A nanobody against N-acetylglutamate synthase

An isoleucine on a loop of the target, an N-acetylglutamate synthase sequence from Bacteroidota, is the landmark of this site. The nanobody gathers side chains from CDR1, CDR3 and its framework around it, and also covers neighbouring strands that mix hydrophobic and charged residues. Every structure and outcome here is computed, with a prediction rather than an assay behind each verdict.

The target sequence: MINLNNKVFITVENSTHGDTNNQTFFHYLQKGNKVSAKYFGGPIKTGFLSGIIDSNGELNMQYHHVNSKNELLTGVCHSQIQKMIDGKIRIIENWSWTSRTFAKGQSILEEVNDDDKANYLKIATGF

The starting nanobody: QVQLQESGGGLVQAGGSLRLTCALSERTSNLLQLGWFRQPPGKEREFVASLLLLSGRTHYTDSVKGRFTISRDNAENTLYLQMNSLKTEDTAVYYCAAEIALGAGYVPTENYWGQGTQVTVSS

This is the structural model for those sequences.
């Protein structure tokens, strides 16, 4: 079973209508099949994901965030998880808005290296 | 289908330097990750360094940080590993590896490996 607990990711690609970019960090938590994440950075002021990992190892999540334009946005996200050759995780997110007339798209997250995780922890704790 | 060929290995004294080269047989837009692995005598293959193509970020195993540098020449379709301050424990067969997406959706992926090049560091 893949374990996402306490792993930090960064957006490396997103579709034209997506809000996140390469300055957006995601901090995942997991207990059993329950998965959550918080995200912020770039166009995202504050964001949350909540959902489950299924028996096939795929994520079924709902998200909501406030963007840099102070818009409250919601959506759903189905994600596939890949182990990269260096042992770190890539997440392929297929998202759809639920708070607007439809846009959908795909984003790619990559687990950050140790240096970037340390930088994230400084920012997240408010140093 | 892409093939990987390493070169640049050899015998070097401790403290010396070597530069490994990995030629990729064809260019692909679906390249996600390039990396170097090594297999020391009598041990399993272990991770050394990687380059993430989507972000441009690099990752190194702790024992090589500050001594080894992974880099890519996109024009020549070539991956490099610059190895400085070599130690006898760096002795191994070095392999390059590539992760390539098999479709437009980045799922699934497949890993490709070279045949390896021997690096021997003498004291």
């Amino acid at each position: 079973m893949i374990n996402l607990n306490n792993k930090v990711f960064i957006t490396v690609e997103n579709s034209t209508h997506g809000d996140t970019n390469n300055q957006t960090f995601f901090h995942y938590l997991q207990k059993g099949n329950k998965v959550s994440a918080k995200y912020f950075g770039g166009p995202i002021k504050t964001g949350f994901l909540s959902g489950i990992i299924d028996s096939n190892g795929e994520l079924n999540m709902q998200y909501h965030h406030v963007n840099s334009k102070n818009e409250l946005l919601t959506g759903v996200c189905h994600s596939q998880i890949q182990k990269m050759i260096d042992g770190k995780i890539r997440i392929i997110e297929n998202w759809s808005w639920t708070s607007r007339t439809f846009a959908k798209g795909q984003s790619i997250l990559e687990e950050v290296n140790d240096d970037d995780k340390a930088n994230y922890l400084k920012i997240a704790t408010g140093f | 289908q892409v093939q990987l060929q390493e070169s640049g290995g050899g015998l070097v004294q401790a403290g010396g330097s070597l530069r490994l080269t990995c030629a990729l047989s064809e260019r692909t837009s679906n390249l996600l990750q390039l990396g170097w692995f090594r297999q020391p005598p009598g041990k399993e293959r272990e991770f050394v360094a990687s380059l993430l193509l989507l972000s441009g970020r690099t990752h190194y195993t702790d024992s090589v940080k500050g001594r080894f540098t992974i880099s890519r020449d996109n024009a020549e379709n070539t991956l490099y590993l610059q190895m400085n301050s070599l130690k006898t424990e760096d002795t191994a067969v070095y392999y390059c590896a590539a992760e390539i997406a098999l479709g437009a959706g980045y799922v699934p992926t497949e890993n490709y490996w070279g045949q390896g090049t021997q690096v021997t560091v003498s004291s």

Numbering runs sequentially along each chain, not by an antibody scheme. All edits are in the binder, and each variant is made from and compared with the best design so far, the template.

With E to D at position 99 in place, predicted binding is far weaker than for the template. In the starting design this CDR3 glutamate forms a salt bridge with target R90, while the aspartate variant cannot be placed reliably on the target. Aspartate keeps the charge but is one methylene shorter, so reach probably matters.

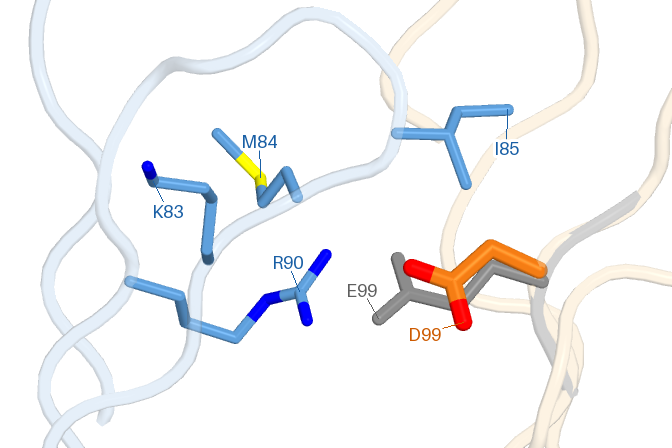
E to D at position 99, laid onto the template's pose near target I85 and R90, with the old side chain gray, the new one orange and target residues blue. In every panel, a dashed line is a polar contact in that particular model; a bond that most other predictions lack is treated as absent in the text.

The variant with N to R at position 30 and G to N at position 105 is predicted to bind better, and becomes the template. Position 30, in CDR1, has no lasting contact before or after, and position 105, in CDR3, only grazes target I92 and Q106 either way. The contacts do not explain the gain, and neither edit can take the credit alone.

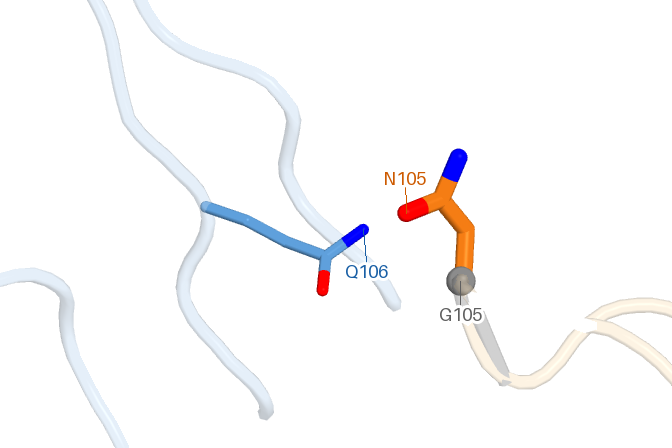
G to N at position 105, beside target Q106.

Predicted affinity for R to H at position 57 is severely compromised. The CDR2 arginine pairs with D116 on a target helix, and with histidine no dependable pose emerges. Histidine is shorter and mostly uncharged, which likely makes it a poor partner for that carboxylate.

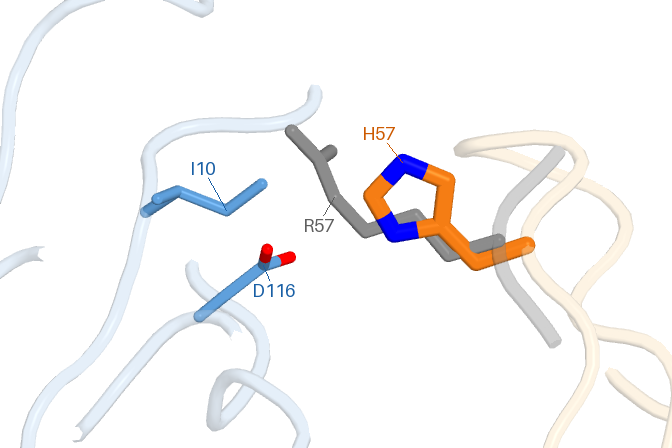
R to H at position 57, with target I10 and D116.

The variant with H to A at position 59 looks like a better binder in the model, and the edit is kept. The CDR2 histidine lies against target K88 and N113, whereas alanine merely brushes N113. Binder Q33 also stops packing on target I85. Lost contacts hardly explain a gain, but they suggest that the ring is dispensable.

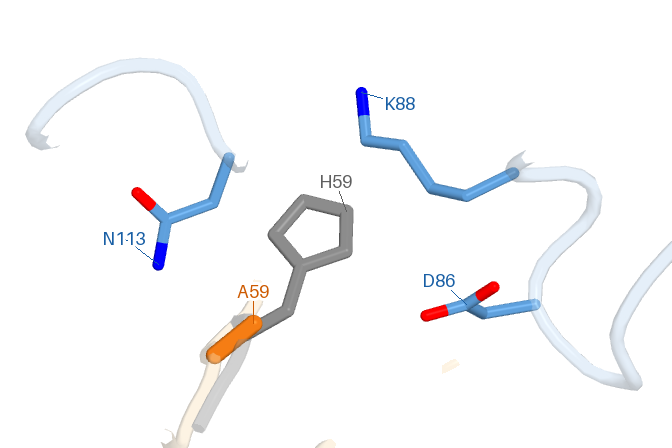
H to A at position 59, with target D86, K88 and N113.

The computed effect of Q to F at position 33 together with L to Y at position 54 is detrimental. In CDR1, Q33 hydrogen-bonds to target D86 and the backbone of I85. Phenylalanine rests on target M84, I85 and D86 but can make neither bond. In CDR2, tyrosine keeps the leucine's contacts with target V12 and I108 and adds E13. The lost hydrogen bonds are a plausible cost, though the two edits are not separated.

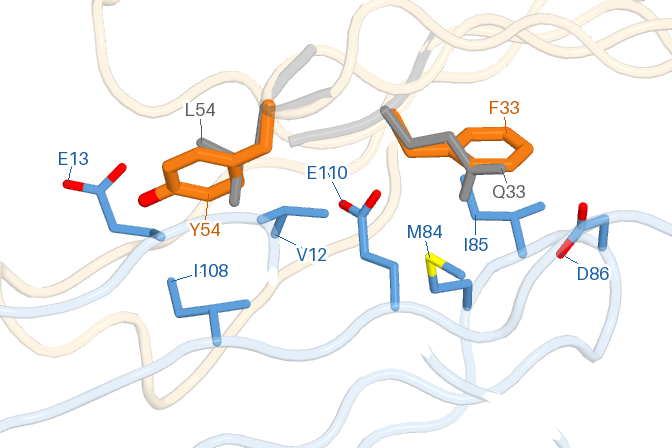
Q to F at position 33 and L to Y at position 54, with target V12, E13, I85, D86 and I108.

Relative to the template, which now carries A59, R to H at position 57 makes a poorer predicted binder. The salt bridge to target D116 goes, histidine finds no stable partner, and binder S55 loses its hydrogen bond to target E110. Binder Q33 regains its packing on target I85, apparently too little to compensate.

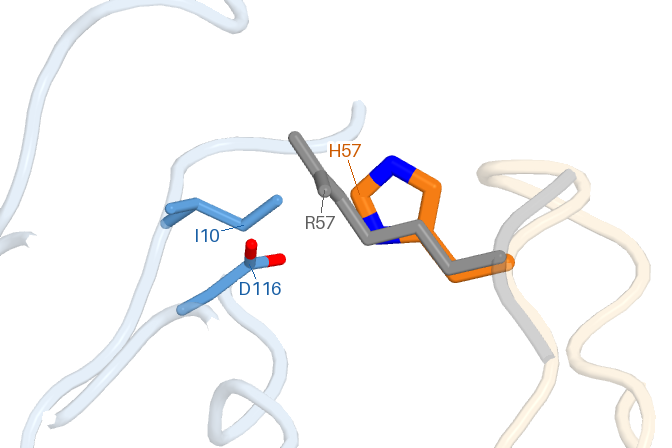
R to H at position 57, near target I10 and D116.

With S to T at position 50 and S to F at position 55, modelled binding is far weaker. Of these CDR2 serines, S50 lightly touches target D86, while S55 sits against target V12 and hydrogen-bonds to E110. The variant has no trustworthy pose. Phenylalanine removes a hydroxyl and adds much bulk, and threonine adds a branch, so either could be responsible.

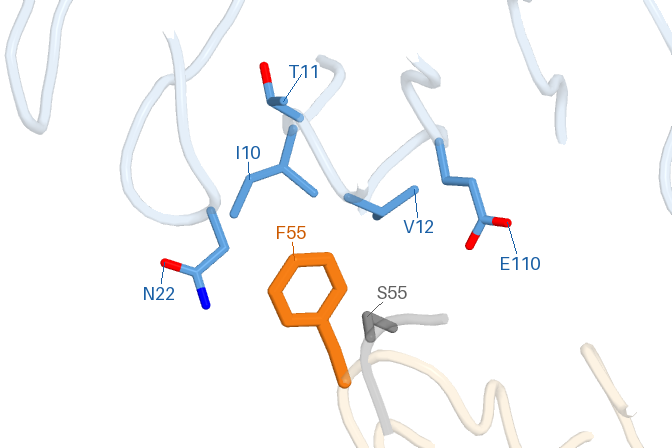
S to F at position 55, with target I10, V12, N22 and E110.

The variant with R to G at position 57 and N to H at position 105 is expected to bind worse. Glycine gives up the salt bridge to target D116, while histidine skims target I92 and Q106 just as asparagine does. Binder Q33 again picks up packing on target I85. Given the other results at position 57, the missing arginine is the likelier cause.

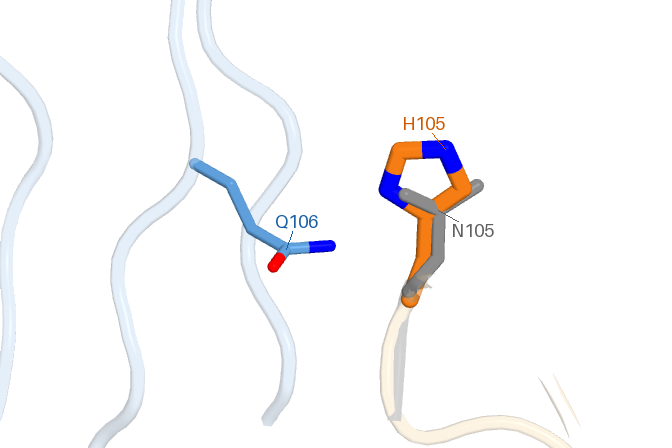
N to H at position 105, beside target Q106.

Predicted affinity for L to S at position 52 is improved, and this variant becomes the template. The CDR2 leucine leans on target M84 and E110, whereas serine hydrogen-bonds to E110, a role that binder S55 gives up. Binder Q33 now packs against target M84 and I85, and S50 against target D86, while binder A97 and W113 lose their packing on I85. A small hydroxyl probably suits the carboxylate better than leucine does, and may let its neighbours settle closer.

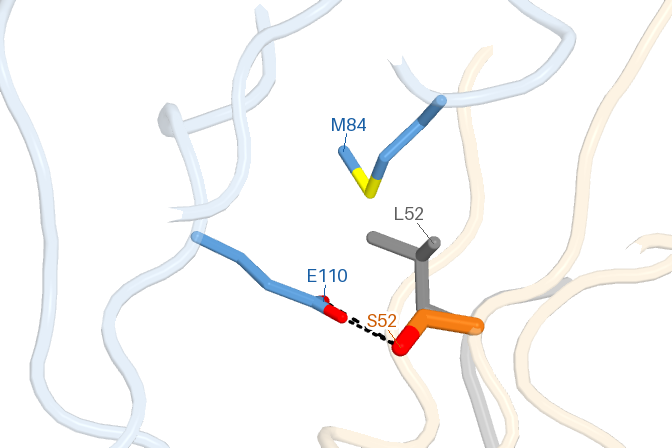
L to S at position 52, with target M84 and E110.

The variant with E to Y at position 99 looks like a far worse binder in the prediction. Tyrosine still contacts target I85 and adds a hydrogen bond to the backbone of target K83, but the salt bridge to R90 is gone. Target D86 also loses its hydrogen bond from binder Q33 and its packing with S50. Neutral hydrogen bonds, including one restored between binder S55 and target E110, seem no substitute.

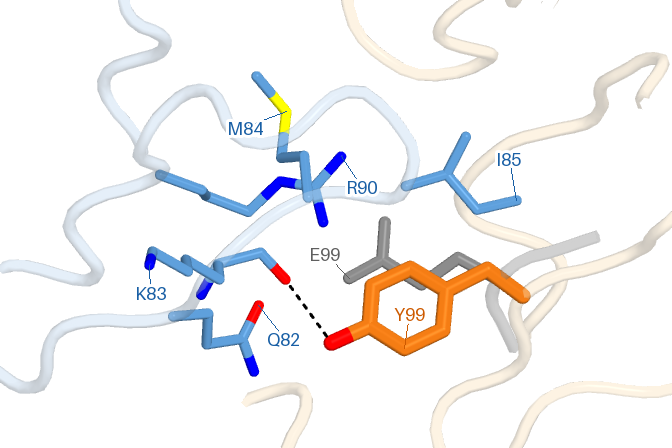
E to Y at position 99, with target K83, I85 and R90.

The modelled effect of A to H at position 59 is neutral, and the template keeps alanine. Where alanine just reaches target K88 and N113, histidine packs against D86 and K88, while binder E99 loses its packing on target I85. Alanine's earlier advantage does not show with S52 present, so the preference here appears to depend on context.

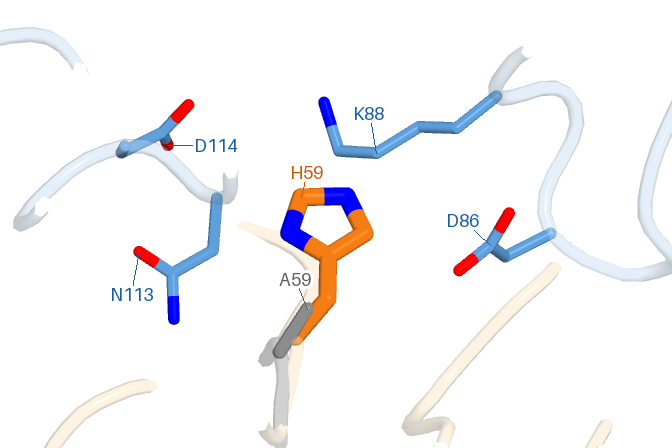
A to H at position 59, with target D86, K88, N113 and D114.

Relative to the template, L to Y at position 32 gives a poorer predicted binder. Both CDR1 side chains lie against target R90, and the differences appear elsewhere. New contacts include a salt bridge from binder R30 to target E13, but the backbone hydrogen bond from binder T58 to target N113 and the salt bridge from binder K65 to target D114 are lost. The larger ring may tip the nanobody away from that edge of the site.

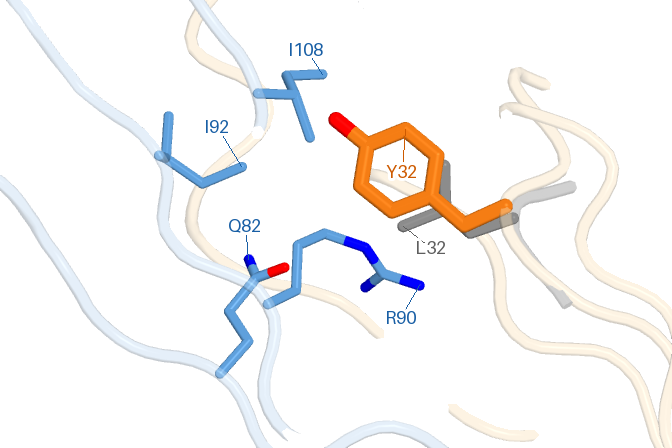
L to Y at position 32, with target Q82, R90, I92 and I108.

With E to P at position 99, computed binding is far weaker. Proline retains contact with target I85 but offers R90 no charge. The pose shifts, binder Q33 and S50 loosen their hold on target D86, and binder R57 stops packing on target D116. Proline's constraint on the backbone may add to the cost of the lost salt bridge.

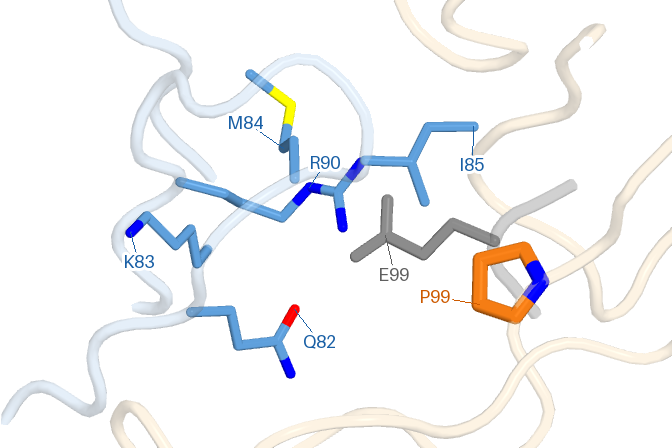
E to P at position 99, with target M84, I85 and R90.

The variant with A to V at position 98 and V to S at position 107 is predicted to bind about equally, and neither CDR3 edit is kept. Position 98 stays at the fringe of target I85. Serine trades the valine's packing on target Q80 for glancing contact with Q80 and Q82. Unless the edits offset each other, that packing contributes little.

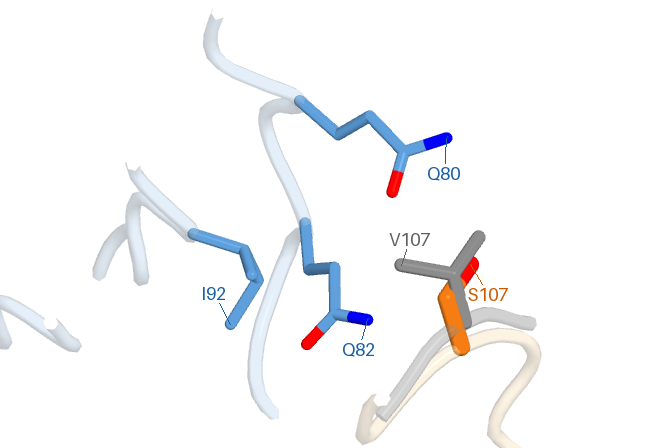
V to S at position 107, with target Q80, Q82 and I92.

Expected affinity for G to L at position 35 is compromised. The CDR1 glycine scarcely meets target I85, while leucine presses on both I85 and D86. Binder W113 also gains contact with I85, and binder K65 a salt bridge to target D115. However, binder Q33 loses its packing on target M84 and I85 and its bond to the I85 backbone, so the leucine seems to crowd out a more useful neighbour.

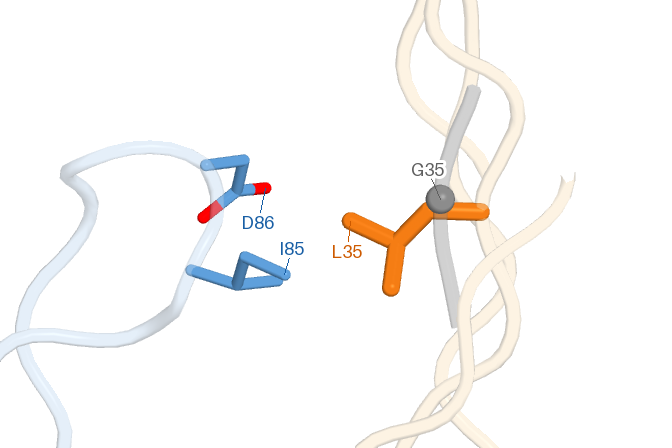
G to L at position 35, with target I85 and D86.

The variant with S to Y at position 50 and L to R at position 54 looks like a much worse binder as modelled. Tyrosine still lies against target D86 but lacks the serine's hydrogen bond, and binder Q33 loses its bond to D86 too. Binder N111 comes off target I85. Arginine keeps target V12 and gains a salt bridge to E13, but gives up packing on I108 and E110. Either edit, or both, could account for the drop.

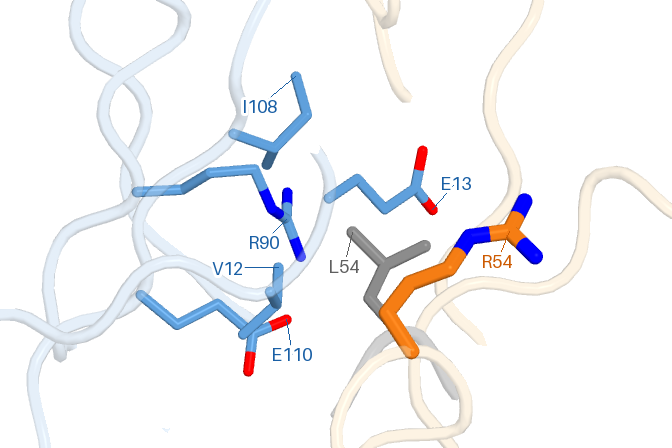
L to R at position 54, with target V12, E13, I108 and E110.

The predicted effect of E to W at position 99 is strongly detrimental. Glutamate both touches target I85 and pairs with R90, whereas the tryptophan variant yields no reliable complex to inspect. A bulky, neutral ring presumably cannot stand in for the carboxylate.

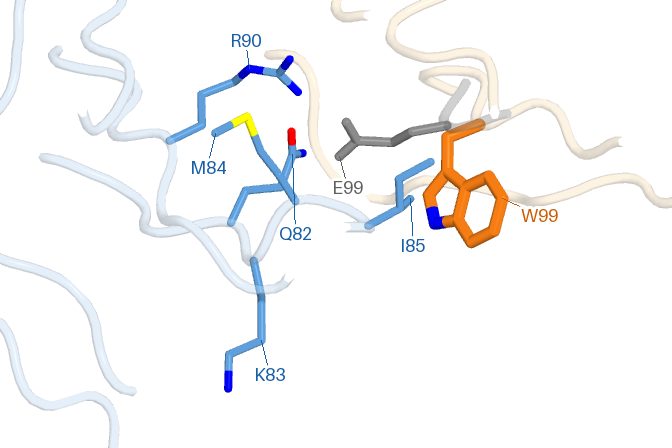
E to W at position 99, with target K83, I85 and R90.

The best design overall carries N to R at position 30, L to S at position 52, H to A at position 59 and G to N at position 105. It is predicted to bind far better than the starting nanobody, and its interface is modelled with confidence.

The final sequence: QVQLQESGGGLVQAGGSLRLTCALSERTSRLLQLGWFRQPPGKEREFVASLSLLSGRTAYTDSVKGRFTISRDNAENTLYLQMNSLKTEDTAVYYCAAEIALGANYVPTENYWGQGTQVTVSS

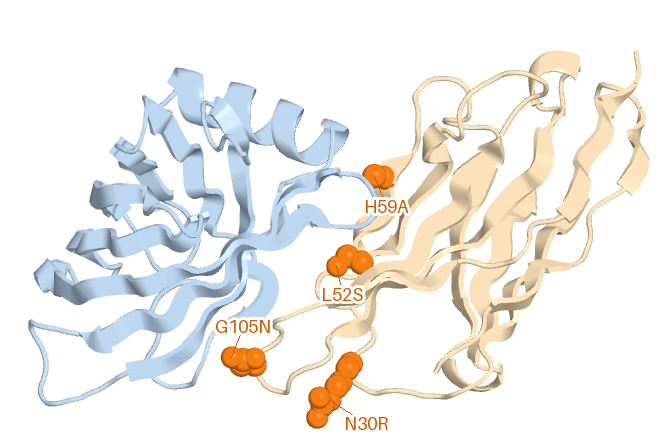
The whole final complex, with the target pale blue, the binder pale orange and the side chains that differ from the start as orange spheres.

The predictions favor a binder that meets two target charges with side chains of sufficient reach: glutamate at position 99 for R90, and arginine at position 57 for D116. Every variant that replaces either fares worse, even with aspartate at 99. At the target's I85 and D86 loop they favor hydrogen bonding from binder Q33 and S50, with glycine at 35 leaving room. On the strands they favor serine at 52 facing target E110, with binder L54 on target V12 and I108, S55 beside it, and leucine rather than tyrosine at 32 against target R90. The evidence for positions 33, 50, 54 and 55 comes only from paired edits, and binder F37, F47, T58, K65, Y106 and N111 make contacts that no edit tests directly.

Position 59 accepts alanine or histidine in the final background, and positions 98 and 107 appear to tolerate modest change. What the predictions disfavor is losing either of the two key salt bridges, trading hydrogen bonds for aromatic packing, and adding bulk around the target's I85 and D86, even when that bulk makes new contacts.